# Fitting a minibinder to a LuxR family regulator

A helical surface that mixes aromatic and aliphatic side chains with lysines and glutamates poses a double problem. A binder must cover the greasy parts closely, yet leave each nearby polar group with either a partner or access to water. The target here, a LuxR family bacterial regulatory protein from Enterobacterales, presented such a surface to an 89-residue minibinder.

Target sequence: MKPFYINNLPAYYRLFPKLSKREIEILSMSCAGLDRNEIAIELNISVHTVNNHFNNAVTKYELKSLCKLKALFYFVINESRANSADGLSE

Starting binder: PNLEKMSVNEIIALMRRDPSYAAEVLRFADRIKNSDREDMAAILAIIAAQILFPSREKRKEYLDIALYEEDGLDELIRILSKKAEKVNQ

Here is the predicted structure of the unmutated complex.
Amino acid sequence: MKPFYINNLPAYYRLFPKLSKREIEILSMSCAGLDRNEIAIELNISVHTVNNHFNNAVTKYELKSLCKLKALFYFVINESRANSADGLSE
Amino acid sequence: PNLEKMSVNEIIALMRRDPSYAAEVLRFADRIKNSDREDMAAILAIIAAQILFPSREKRKEYLDIALYEEDGLDELIRILSKKAEKVNQ
């Protein structure tokens, strides 16, 4: 059984064009509550590799912390839901 | 509502159902922002901005403050708290 946070991963690629597939996967898992060791186990990679993916993702958005990257992730996802078929204009 | 017992997604859902809760949620975010729950505080503040400001340009402005300014989360919570208290009056 795959984790629920991976089920709609291709839709996330369109929302985060700066991020690689792996970066989106790891960020999604982190937002779902997995720690870095759990992410490493799930993807069969080292914790060092998980950390590098987070650092690369944070750098791509010119951010200073993973905390801020997670906030951006939630913002973008929630903006896309608010802008669904109805469209939310001013 | 007991915000300390709720997940971040439950609190977001609460604010979306009734935006008047934004003031209470922002006070909660302010309490936890200097703790190991800083990421939760940042998420809640940014979502509160989306709820309190229908303008896409305004929401982006507040996102940029939170993400890129020194002490941006503190400033964002301060700004949004004033807005949320006025909406409730």

None of these binders was made or assayed, so all structures and binding effects are predictions. Each candidate was built from the current lead and compared with it, beginning with the starting binder. Mutations always refer to the binder.

## Candidate 1: Y68→F

Binder Y68, in helix 4, rested against target L63 and hydrogen-bonded to the backbone of target Y61. With phenylalanine there, the design was less likely to bind, by the model. No reliable bound arrangement emerged. Since phenylalanine lacks only the hydroxyl, losing that hydrogen bond was the probable cause.

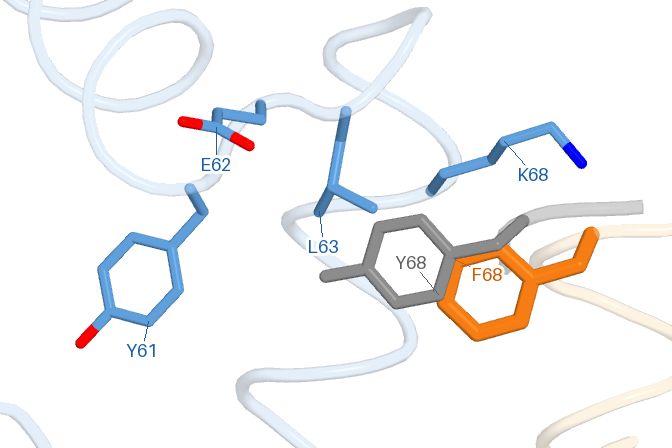
Y68→F, with the old side chain gray, the new one orange, and target Y61, E62, L63 and K68 blue. Dashes in these pictures mark polar contacts in a single prediction; the text goes by what most predictions agree on, which may be fewer bonds.

## Candidate 2: Y68→T

Threonine replaced the same tyrosine, which had reached target Y61 and L63. The model judged binding less likely and could not place the binder with confidence. Threonine has a hydroxyl, but presumably holds it too close to the main chain to span the gap.

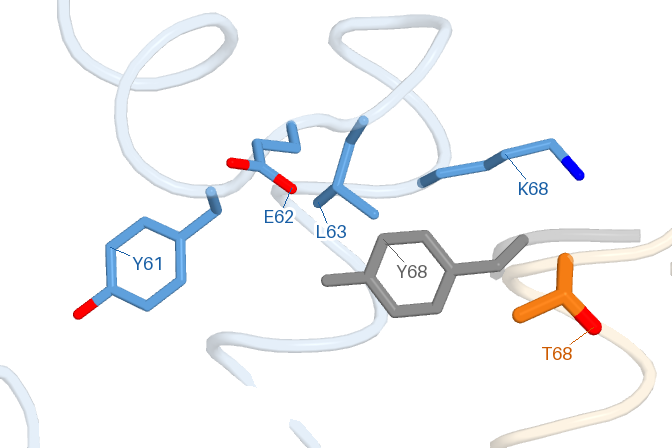
Y68→T beside target Y61, E62, L63 and K68.

## Candidate 3: A42→Y

In helix 3, binder A42 only grazed target C67 and A71. Tyrosine made the design more likely to bind, by the model, and this became the current lead. The ring lay against target C67 and K68, apparently covering enough surface to outweigh a lost backbone hydrogen bond between binder A66 and target K68.

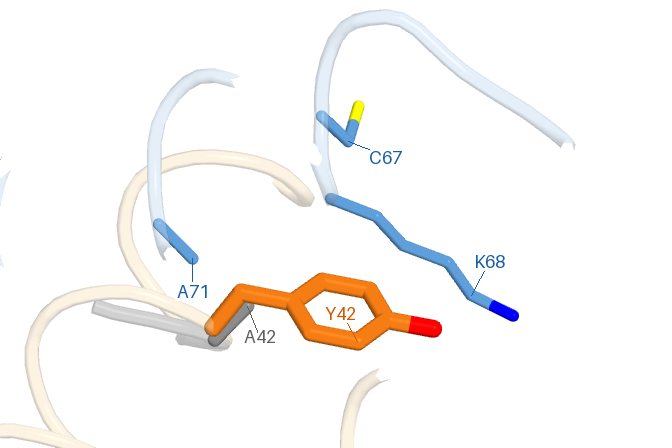
A42→Y beside target C67, K68 and A71.

## Candidate 4: K60→L

Binder K60, in helix 4, made glancing contact with target F75. Leucine left the predicted likelihood of binding about the same and was not kept. It did settle against that ring, a reminder that an added contact need not bring a net benefit.

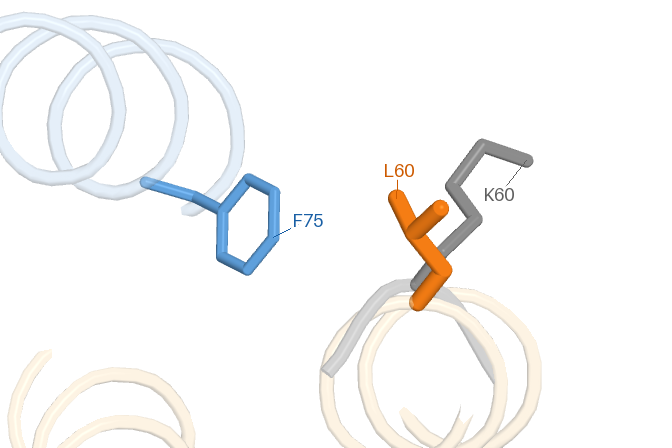
K60→L beside target F75.

## Candidate 5: Y42→F

This mutation removed the hydroxyl from binder Y42, which lay against target C67 and K68. Binding became less likely in the model, so tyrosine stayed. Phenylalanine retained those partners and added target A71, leaving the result unexplained by contacts. Perhaps the hydroxyl suited a partly water-exposed position near a lysine.

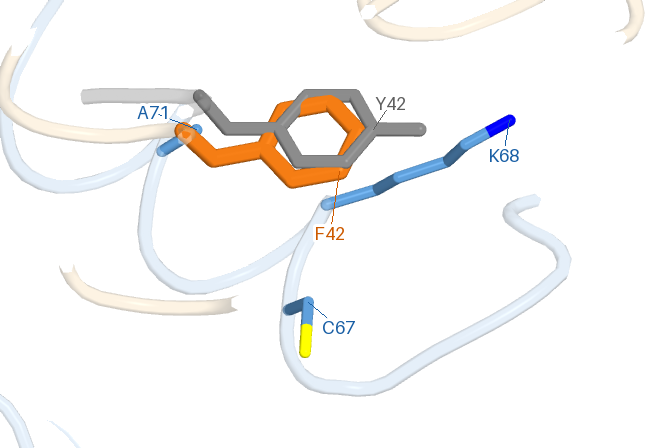
Y42→F with target C67, K68 and A71.

## Candidate 6: Q50→F

From helix 3, binder Q50 touched target F75 and hydrogen-bonded to its backbone and to target E79. The phenylalanine variant was less likely to bind, by the model, and was set aside. Its ring met target F75, N78 and E79, while binder I12 lost contact with target Y74. Extra packing probably could not repay the missing hydrogen bonds.

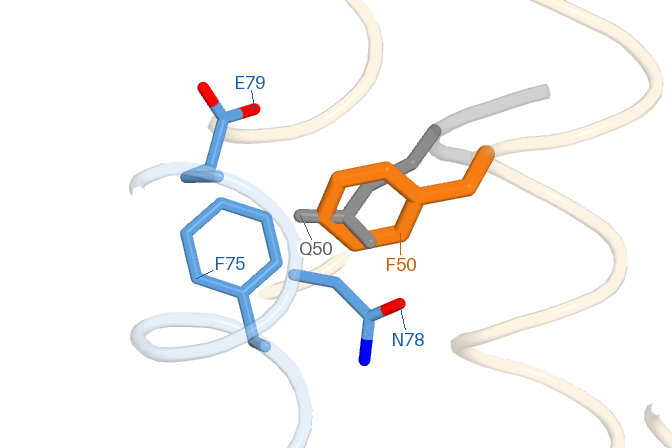
Q50→F with target F75, N78 and E79.

## Candidate 7: I12→R + A66→Y

Binder I12, in helix 1, leaned on target Y74, while binder A66, in helix 4, brushed target K68. The model rated the double mutant far less likely to bind, and the current lead stood. No trustworthy complex was predicted. Charge at a hydrophobic contact or crowding by the new ring could have been responsible, but neither mutation was tried alone.

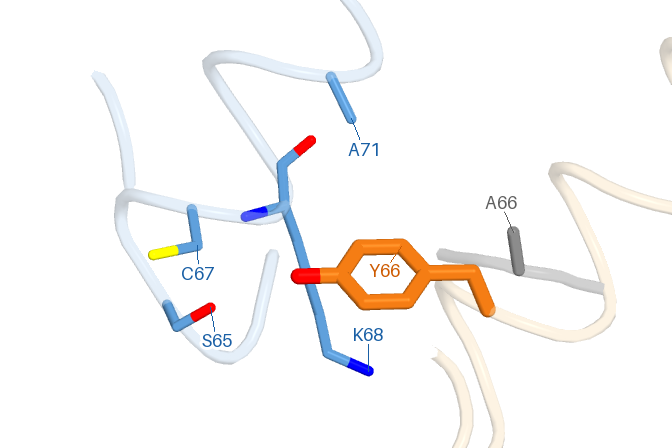
The A66→Y mutation with target S65, C67, K68 and A71.

## Candidate 8: Y68→W

Tryptophan offered a larger ring where binder Y68 met target L63 and the backbone of target Y61. By the model, this candidate was less likely to bind than the current lead. The ring still touched target L63, but the hydrogen bond vanished, and other contacts shifted. Together with phenylalanine and threonine, this suggested that the position needed both tyrosine's reach and its hydroxyl.

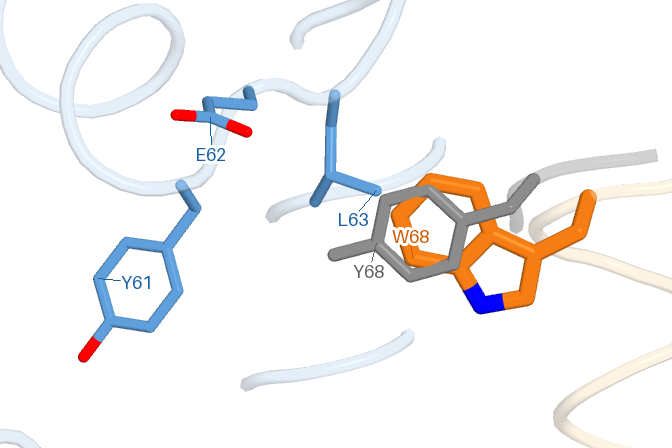
Y68→W near target Y61, E62 and L63.

## Candidate 9: V8→F + L67→W

Binder V8, in helix 1, scarcely reached target Y74. Binder L67, in helix 4, nestled among target L63, K68 and L72, its backbone hydrogen-bonded to that lysine. Enlarging both made binding far less likely in the model, and neither mutation was kept. No dependable pose remained to inspect. Crowding was plausible, though it could not be assigned to either position.

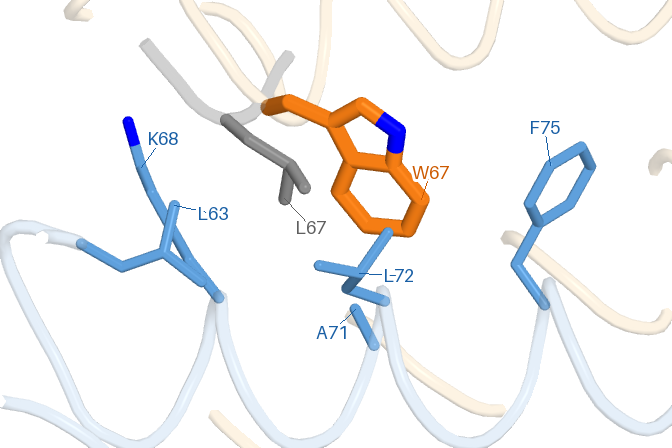
The L67→W mutation with target L63, K68, A71, L72 and F75.

## Candidate 10: R16→Q + L80→V

Binder R16, in helix 1, hydrogen-bonded to target N78, whereas binder L80, in helix 5, had no lasting contact with the target. The model found the new design more likely to bind, and both mutations entered the current lead. Glutamine preserved the hydrogen bond, valine stayed off the interface, and binder I46 lost contact with target A71. These contacts did not explain the gain or show which mutation supplied it.

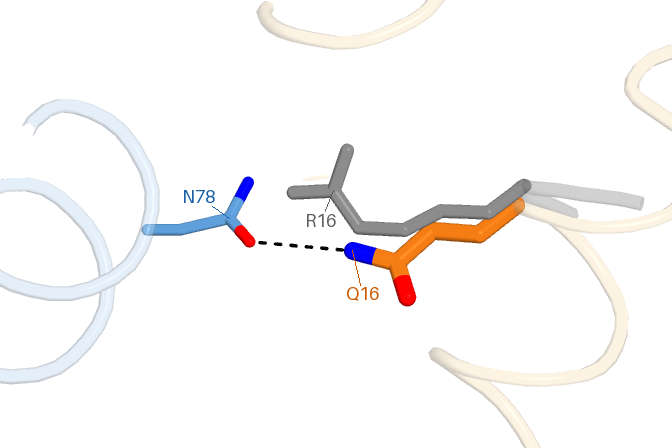
The R16→Q mutation beside target N78.

## Candidate 11: Y42→A + I47→Q

In helix 3 of the current lead, Y42 rested on target K68, and binder I47 on target Y74 and N78. Replacing both gave a design less likely to bind, by the model, so it was dropped. Alanine merely skimmed target C67 and A71, while glutamine kept target Y74 and hydrogen-bonded to target N78. Candidate 3 suggested that removing the ring was costly, but glutamine's own effect remained unknown.

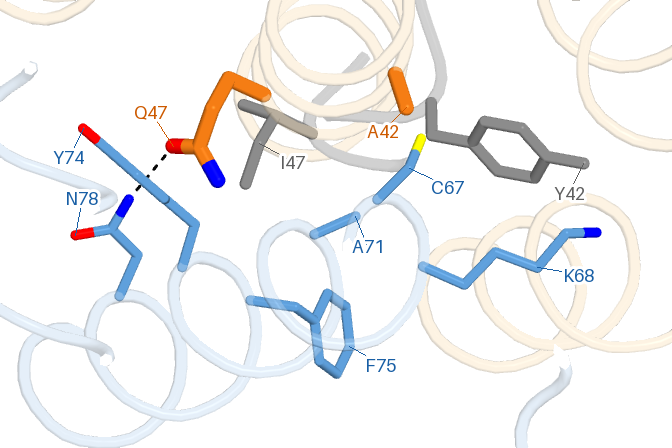
Y42→A + I47→Q with target C67, K68, A71, Y74, F75 and N78.

## Candidate 12: L67→E

Glutamate brought a negative charge to where binder L67 sat among target L63, K68 and L72. The modelled likelihood of binding fell, and leucine stayed. Glutamate retained the backbone hydrogen bond and the other packing, but lost target L72 and formed no salt bridge with target K68. The flanking leucines probably made this a poor place for a carboxylate, which is costly to strip of water.

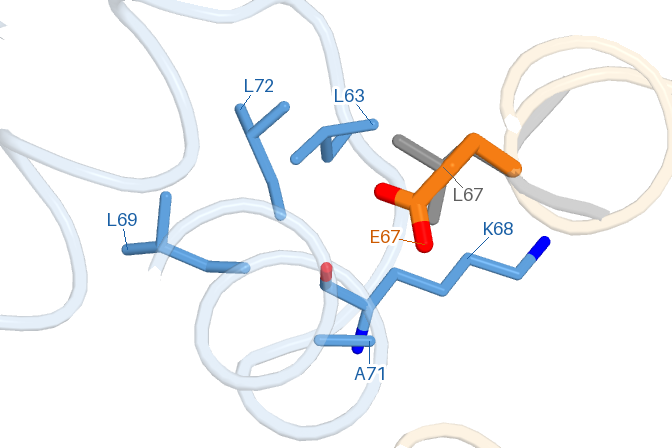
L67→E among target L63, K68, L69, A71 and L72.

## Candidate 13: I43→F

Binder I43, in helix 3, fitted against target K70, A71 and Y74. With phenylalanine, the design was far less likely to bind, by the model, and was not carried forward. The ring touched the same residues, but binder N9 lost its hydrogen bond to target Y74, and binder D39 left target C67. Although binder Y42 and I46 gained contacts, the added bulk may have pushed the interface out of alignment.

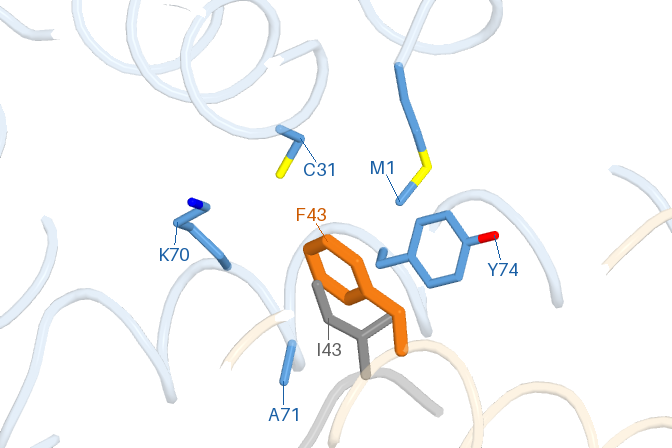
I43→F with target M1, C31, K70, A71 and Y74.

## Candidate 14: K60→T + L63→D

In helix 4, binder K60 lightly touched target F75, and the binder's own L63 covered target L72 and F75. The model considered this candidate less likely to bind, leaving the current lead unchanged. Threonine remained marginal, while aspartate kept target F75 but lost target L72. Binder Q50, R59 and L67 also lost some packing. Charge against a hydrophobic patch seemed the likelier cause, although the mutations were not separated.

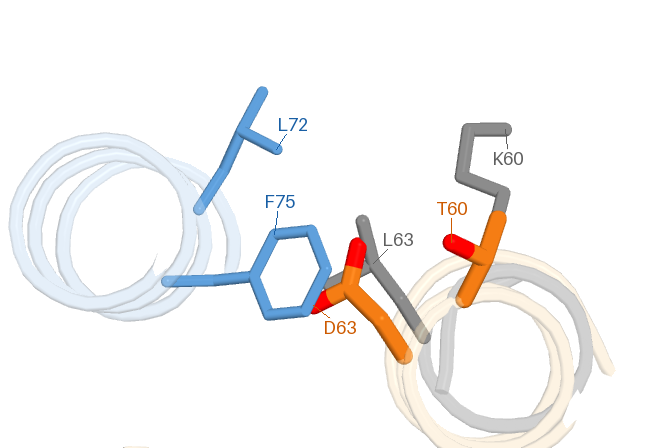
K60→T + L63→D near target L72 and F75.

## Candidate 15: A66→L

Binder A66, in helix 4, sat just within reach of target K68. Leucine made binding more likely, by the model, and this design became the current lead. The new side chain only brushed target K68 and A71. Meanwhile, binder Y42 regained target C67, and binder I43 lost target A71. The contacts gave no clear explanation, though leucine may have adjusted how the binder's helices sat together.

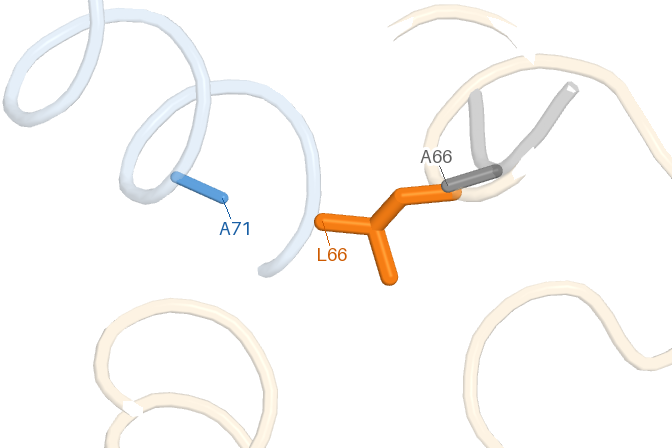
A66→L beside target A71.

## Candidate 16: I43→Q

Glutamine replaced binder I43, which now lay against target K70 and Y74. Binding was far less likely in the model, so isoleucine remained. Glutamine touched target Y74 but no longer target K70. Taken with the phenylalanine result, this suggested a need for both hydrophobicity and a compact shape.

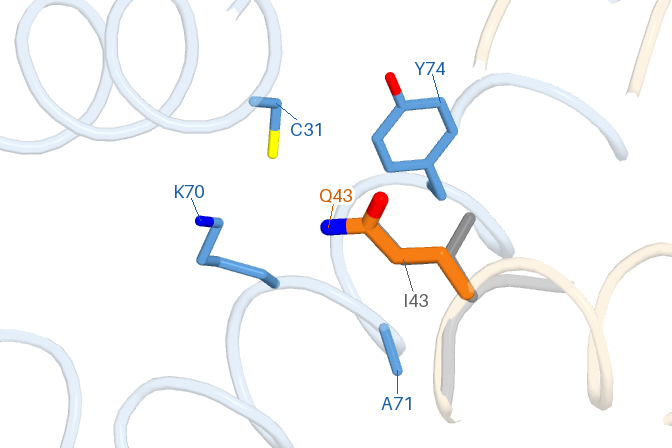
I43→Q with target C31, K70, A71 and Y74.

## The final design

The best design overall was candidate 15, carrying R16→Q + A42→Y + A66→L + L80→V. By the model, it was far more likely to bind than the starting binder, and its interface was predicted with confidence.

Final sequence: PNLEKMSVNEIIALMQRDPSYAAEVLRFADRIKNSDREDMAYILAIIAAQILFPSREKRKEYLDILLYEEDGLDELIRIVSKKAEKVNQ

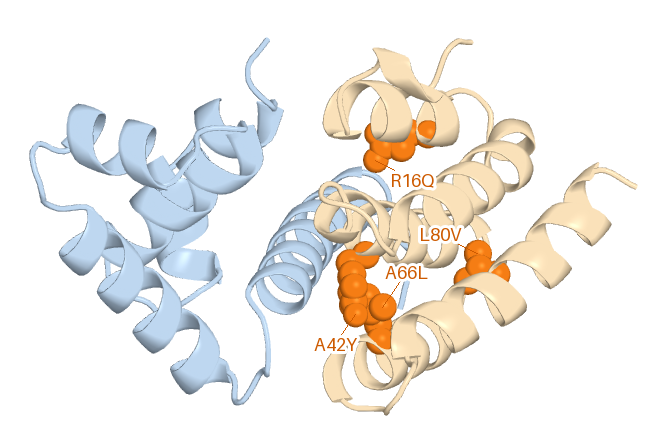
The whole final complex, with the target pale blue, the binder pale orange, and side chains that differ from the start as orange spheres.

## What this target wants from a binder

The predictions favored an aliphatic core on binder helices 3 and 4. Binder I43, I46 and I47 covered target K70, A71, Y74 and F75, while binder L63 and L67 met the patch around target L72. Within this core, single mutations supported isoleucine at 43 and leucine at 67. Beside it, the model preferred tyrosine at binder position 42 and leucine over alanine at 66. Binder Q16 and V80 were assessed, and favored, only as a pair.

Around the core, the predictions favored well-placed polar groups: binder Y68 reaching the backbone of target Y61, and binder Q50 bonding to target E79 and the backbone of target F75. Salt bridges from binder D39 to target K70 and from binder R59 to target E79 were also present, though never probed by mutation.

The predictions argued against an aromatic ring or an amide at binder position 43, carboxylates facing the hydrophobic patch, and trading a hydrogen bond for a larger ring. Touching more of the target was not enough in itself, and the favored side chains appeared to match their surroundings in both shape and polarity.